Substitutions in a minibinder against a STAS domain-containing protein

The target was a STAS domain-containing protein from Acidobacteriota.

Target sequence: MVEINKNKSRPVVVKRVPERLNRIQARKLLSEVRPFLESDHPQVVFDFSNVRQMDTAGVEMLLYCVSQAMKRDGDVKLASVSPQAATVLELTRTWRLFETYENSTDAVRSFSCFLPNTLRFPTPAAARDGNPTEKAA

Starting binder sequence: SLSMDGLTPRKKEFVRKLMKFAEVIAELLRILKPKLGSGDPVIIETYRTLSALHAFLIEIIIDLLSM

Here is the predicted structure of the unmutated complex.
Amino acid sequence: MVEINKNKSRPVVVKRVPERLNRIQARKLLSEVRPFLESDHPQVVFDFSNVRQMDTAGVEMLLYCVSQAMKRDGDVKLASVSPQAATVLELTRTWRLFETYENSTDAVRSFSCFLPNTLRFPTPAAARDGNPTEKAA
Amino acid sequence: SLSMDGLTPRKKEFVRKLMKFAEVIAELLRILKPKLGSGDPVIIETYRTLSALHAFLIEIIIDLLSM
């Protein structure tokens, strides 16, 4: 019998992104999360609430983190994306590559949801007559 | 499938989005390439920067697909 740790509560690491996410700060932030990204099923949230400046090195670091997490069947999610950070993600056309949440609590919660509502929008008006169980699942 | 035999739906979607993004970058490179002959340093630097980004995107796509 293989003793695989089927421990239920995989931790979610929440990292607050510094005010300026430049190349130096991106490398520092990566070094802080890298040990976790190399674990099994890593779950990381980057909290962007304090971010006032971000350059393309920051975007590249984020893409790298997502790819490394997915390689190990985990994910990286962004929370509280500030207007300044959102502008950079739009200008670099990378916004759609990331899952974003209004706050870190919602992002953390999303890791424990088995049936995420993949309909960001529009409304899920497909039900012909009340299928609340289907929507709740 | 693209040797997708171990990829979760989330990873597949991410790879597809990366591929689409890489296609957009490749299209921009094709538009800029004939303008390189002008010698405009802004065009040249933009072309180099987009080429590096394109290579980066291809690299992470291949890494994800190779498991």
């Amino acid at each position: 019998m293989v003793e695989i740790n089927k421990n239920k509560s995989r931790p979610v690491v929440v990292k607050r992104v510094p005010e300026r996410l430049n190349r130096i700060q991106a490398r520092k932030l990566l070094s802080e999360v890298r040990p976790f990204l190399e674990s099994d099923h890593p779950q990381v949230v980057f909290d962007f609430s304090n971010v006032r400046q971000m350059d393309t090195a920051g975007v590249e670091m984020l893409l790298y983190c997502v790819s490394q997490a997915m390689k190990r069947d985990g994910d990286v999610k962004l929370a509280s994306v500030s207007p300044q950070a959102a502008t950079v993600l739009e200008l670099t056309r990378t916004w759609r590559l990331f899952e974003t949440y209004e706050n870190s609590t919602d992002a953390v919660r999303s890791f424990s949801c088995f049936l995420p509502n993949t309909l960001r929008f529009p409304t899920p008006a497909a039900a012909r007559d009340g299928n609340p169980t289907e929507k709740a699942a | 499938s693209l040797s997708m035999d171990g990829l979760t739906p989330r990873k597949k979607e991410f790879v597809r989005k990366l591929m689409k993004f890489a296609e957009v970058i490749a299209e921009l490179l094709r538009i800029l390439k004939p303008k390189l002959g002008s010698g405009d340093p802004v065009i040249i630097e933009t072309y180099r920067t987009l080429s590096a980004l394109h290579a980066f995107l291809i690299e992470i796509i291949i890494d994800l697909l190779s498991m």

All structures and binding effects described here were computed rather than measured.

Candidate 1 combined K11Q and F56I. Binder K11 had hydrogen-bonded to the target's M70 backbone and formed a salt bridge with D73, while binder F56 lay against target E60 and L63. With these substitutions, predicted affinity increased greatly, and both were carried forward. Q11 bonded to the target backbone at M70 and K71, I56 retained the E60 contact, and binder R10 took over the pairing with D73. The rearranged polar contacts may have helped, although neither substitution could be credited alone.

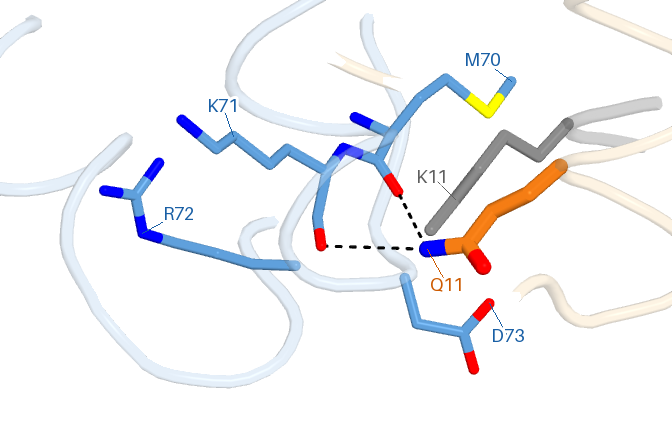
K11Q, with the old side chain in gray, the new one in orange and target M70, K71, R72 and D73 in blue. In every panel, a dashed line is a polar contact in that particular model; only those that persist from model to model count as bonds in the text.

Candidate 2 introduced L53Q in the binder's second helix, where leucine had grazed target L63 and T92. In the modelled complex, this change reduced affinity and was not retained. Q53 kept only a marginal contact with T92, and its amide probably suited this largely nonpolar patch less well.

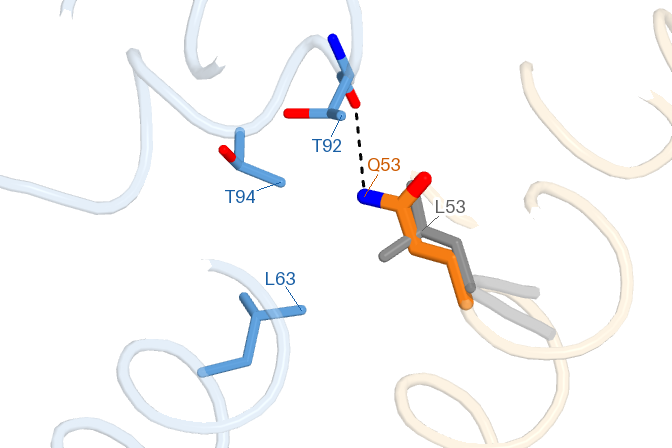
L53Q beside target L63, T92 and T94.

Candidate 3 carried D63A, at a second-helix aspartate that had formed a salt bridge with target K71. The model indicated a much weaker interface, and the substitution was dropped. No reliable binding arrangement emerged, plausibly because alanine offered the lysine neither a charge nor a side-chain hydrogen bond.

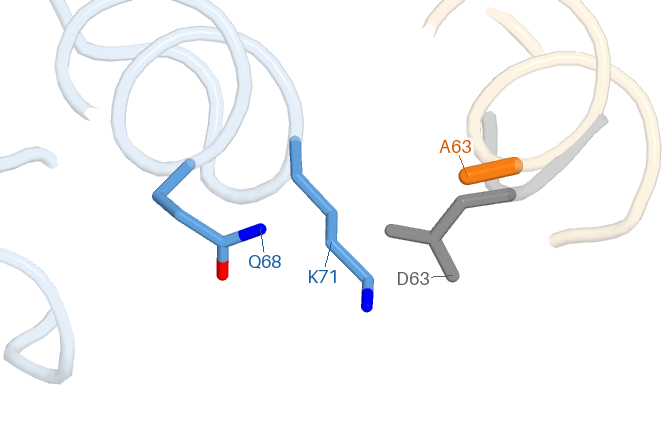
D63A with target Q68 and K71.

Candidate 4 paired K17R with I56H. Binder K17, in the first helix, had lightly touched target R96, L97 and K135, and binder I56 had contacted target E60. In short, predicted binding was far worse, and neither was kept. The binder could not be placed with confidence, so no contacts were available to explain the loss.

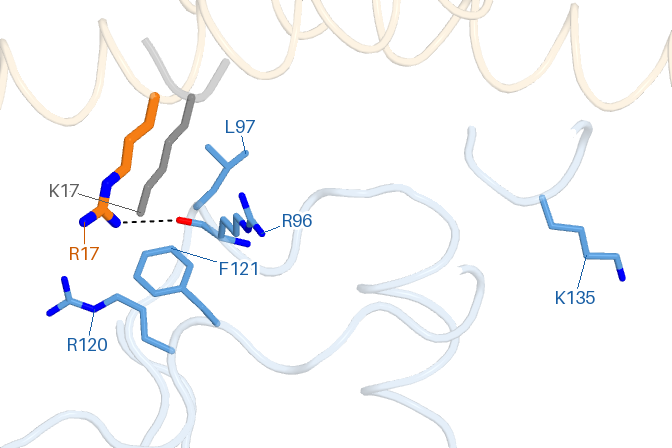
K17R among target R96, L97, R120, F121 and K135.

Candidate 5 combined I56V and L64S, at second-helix residues that had rested on target E60 and K71, respectively. As a result, computed affinity fell sharply, and the pair was discarded. The binding mode became uncertain. Shortening both side chains may have removed too much nonpolar surface.

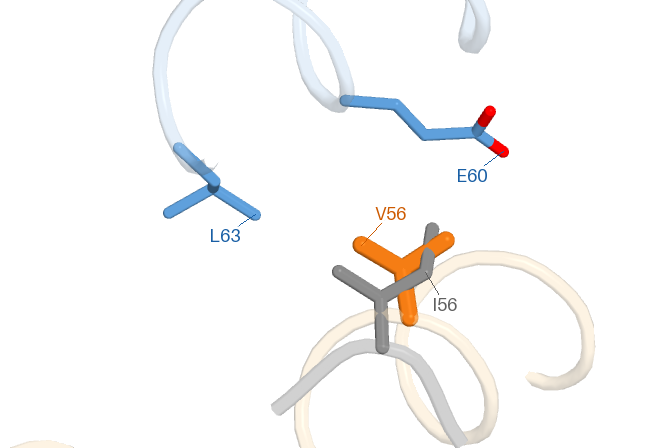
I56V next to target E60 and L63.

Candidate 6 introduced V24D and L53I. Binder V24, in the first helix, had only brushed target R93, as binder L53 had target L63 and T92. The pair was predicted to enhance affinity, and this became the best design so far. D24 formed a salt bridge with target R96, I53 packed against target V59 and T92, and binder I56 reached target L63. Charge pairing and closer packing could both have contributed.

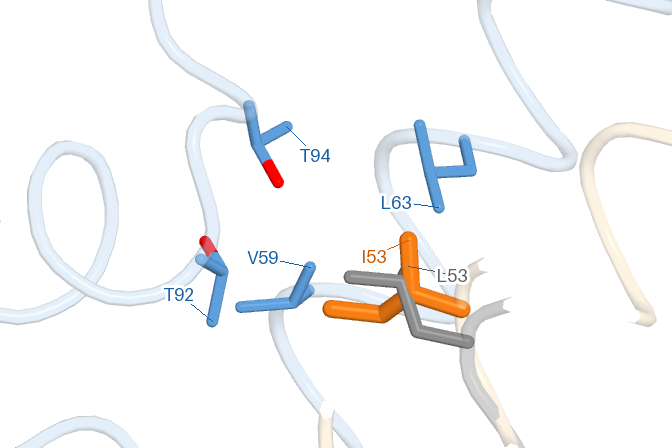
L53I with target V59, L63, T92 and T94.

Candidate 7 carried K17Y, at a lysine that by then lay against target L97. The model left interface strength about unchanged, and K17 was retained. Y17 contacted target L97 and F121, while binder F14 gained target F121 and binder D63 bonded to target Q68. These gains were perhaps offset by the loss of the D24 salt bridge and of packing by binder F14 and L18 on target V66 and L97, respectively.

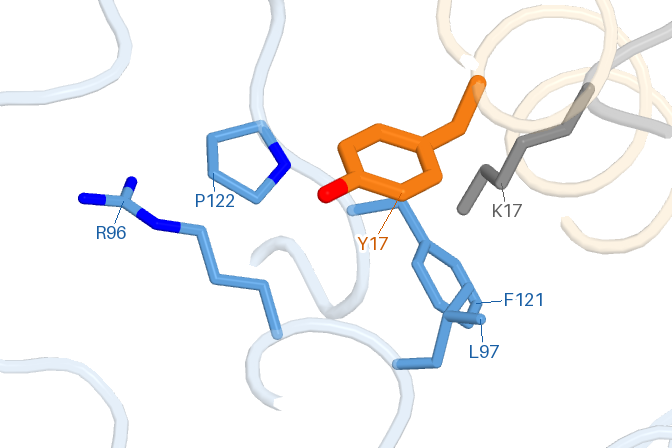
K17Y near target R96, L97, F121 and P122.

Candidate 8 introduced T8H in a binder loop, where threonine had hydrogen-bonded to target D73. The prediction was, in a word, worse, so T8 stayed. H8 touched D73 without that bond, and binder I53 lost contact with target V59. The small hydroxyl was probably better placed to meet the carboxylate.

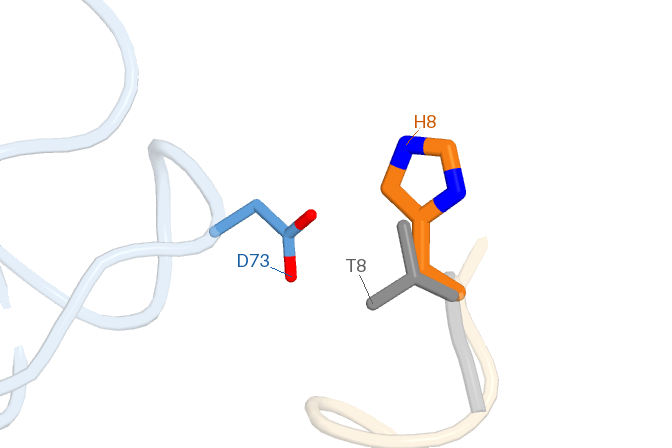
T8H beside target D73, with the earlier binder overlaid on the new pose.

Candidate 9 carried I56K, at an isoleucine that had contacted target E60 and L63. Predicted affinity roughly held after this substitution, and I56 was kept. K56 packed against L63, as binder L57 now did, but formed no salt bridge with E60. The hydrocarbon portion of lysine may have stood in for isoleucine.

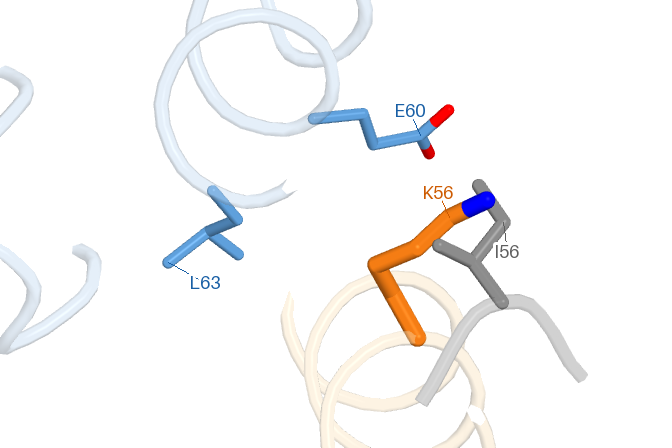
I56K with target E60 and L63.

Candidate 10 combined I25V and I56F. Binder I25, in the first helix, had lain against target R93, and binder I56 against target E60 and L63. In the computed complex, the pair strongly reduced affinity and was rejected. V25 made no consistent target contact, F56 added target Y64, and binder I53 lost target V59. Lost packing on R93 or displacement by the larger ring could have been responsible.

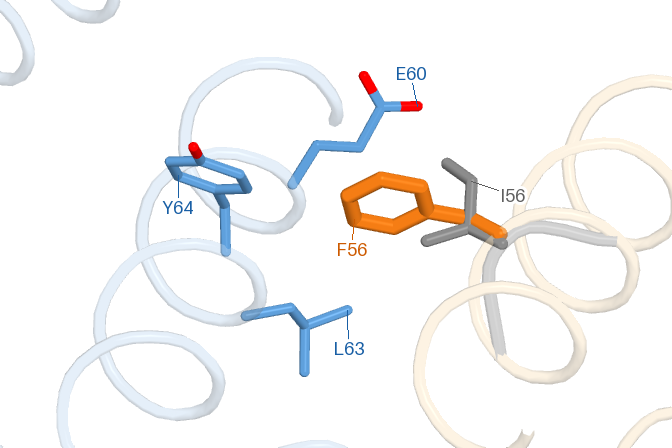
I56F with target E60, L63 and Y64, the earlier binder superposed on the new pose.

Candidate 11 paired I53M with D63Y. Binder I53 had contacted target V59 and T92, and binder D63 had paired with target K71. According to the model, the interface weakened, and neither substitution was adopted. Y63 lay along target S67, Q68 and K71, hydrogen-bonding to Q68 and, through the backbone, to K71. However, M53 lost V59, and the salt bridges from binder positions 24 and 63 disappeared, which may have outweighed the new contacts.

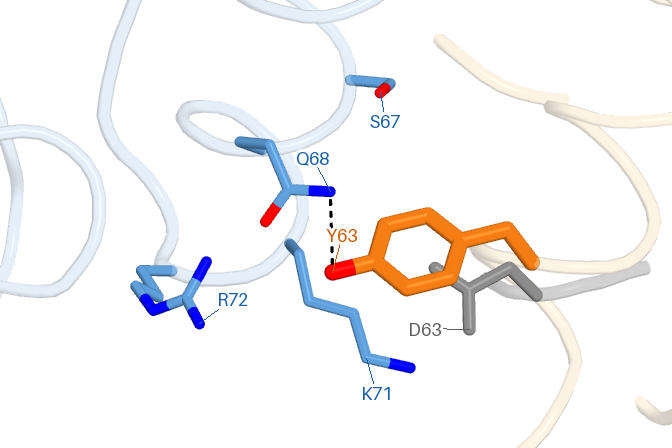
D63Y alongside target S67, Q68, K71 and R72.

Candidate 12 introduced Q11E in the first helix, where glutamine had bonded to the target backbone at M70 and K71. Put briefly, expected binding was much worse, and Q11 remained. No dependable complex was obtained. Glutamate, although similar in size, probably could not donate hydrogen bonds to backbone carbonyls and may have been repelled by target D73.

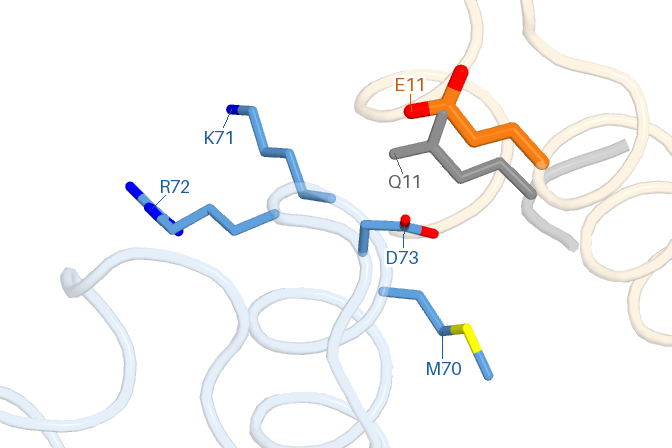
Q11E overlaid on the earlier design's pose, with target M70, K71, R72 and D73.

Candidate 13 carried F14I, at a first-helix ring that had covered target V66 and M70. Modelled affinity dropped steeply as a result, and F14 was kept. The binder's position was left unresolved. A shorter, branched side chain presumably could not span this hydrophobic surface.

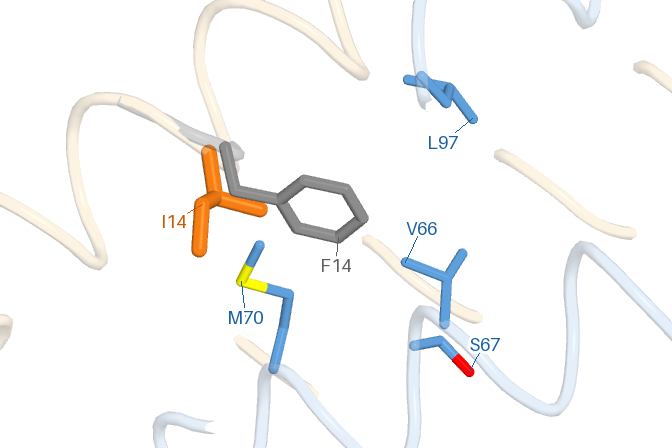
F14I placed on the earlier design's pose, with target V66, S67, M70 and L97.

Candidate 14 combined L18Y and L64G, at leucines in the first and second helices that had touched target L97 and K71, respectively. The variant was predicted to reduce affinity greatly and was set aside. It yielded no well-defined complex. Crowding by tyrosine, or loss of packing and helix stability with glycine, were possible causes that could not be separated.

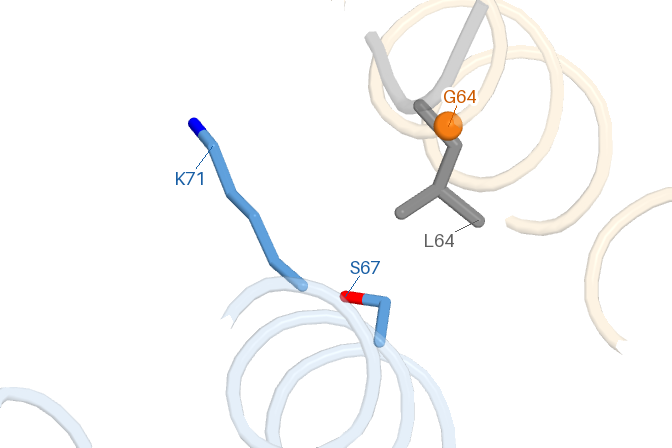
L64G superposed on the earlier design's pose, with target S67 and K71.

Candidate 15 introduced R10I and L50R. Binder R10, in the first helix, had touched the target's M70, bonded to its backbone at D73 and G74, and formed salt bridges with its D73 and D75. Binder L50, in the second helix, had skimmed target L91 and T92. The model showed a greatly weakened interface, and both were dropped. The binder shifted, I10 kept only M70, and R50 bonded to the L91 backbone. Loss of the polar network around R10 was a likely, though not isolated, cause.

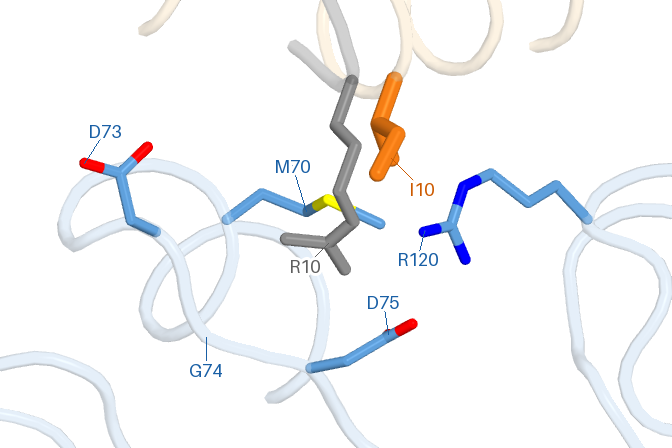
R10I among target M70, D73, G74, D75 and R120.

Candidate 16 carried F21S, at a first-helix ring that had lain across target R93, T94, R96 and L97. In a word, the predicted result was better, and the substitution was retained. S21 hydrogen-bonded to the R93 backbone and to R96. Binder K17 and K20 gained contact with R96, and binder D24 with R93, although binder R10 lost target M70. The small polar residue may have let the helix settle against these arginines.

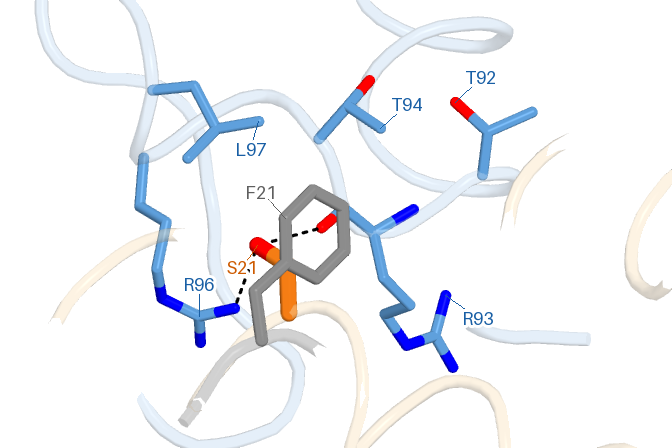
F21S with target T92, R93, T94, R96 and L97.

Candidate 16 was the best design overall. It carried K11Q, F21S, V24D, L53I and F56I, had a confidently modelled interface, and ranked far above the starting binder in predicted binding.

Final binder sequence: SLSMDGLTPRQKEFVRKLMKSAEDIAELLRILKPKLGSGDPVIIETYRTLSAIHAILIEIIIDLLSM

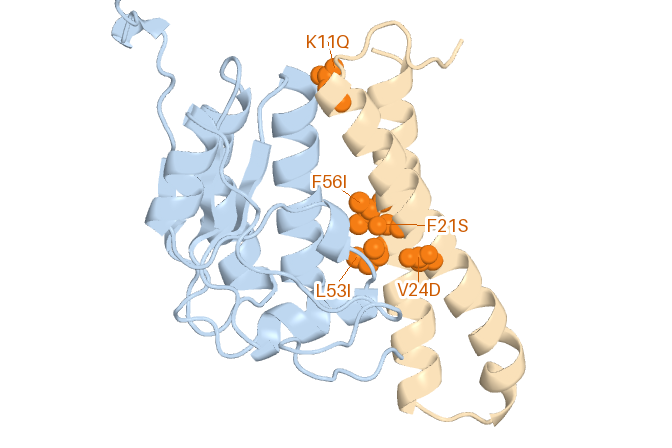
The final complex, with the target in pale blue, the binder in pale orange and side chains differing from the start as orange spheres.

Taken together, the predictions favored hydrogen-bond donors and positive charge facing the target's M70 to D75 segment, supplied by binder T8, R10 and Q11. They favored an aromatic ring at binder position 14 over target V66 and M70, with binder L18 nearby on target L97. Around target R93 and R96, the preferred design had a small polar residue at binder position 21, an acid at 24 and isoleucine at 25. On the second helix, it placed isoleucines at 53 and 56 against target V59, E60 and L63, with lysine tolerated at 56, and set binder D63 and L64 against target K71.

The predictions disfavored histidine at binder position 8, an acid at 11, isoleucine at 14, glutamine at 53 and alanine at 63. Replacing R10, shortening I25 or L64, and placing rings at 18, 56 or 63 also appeared unfavorable, although that evidence came only from paired substitutions.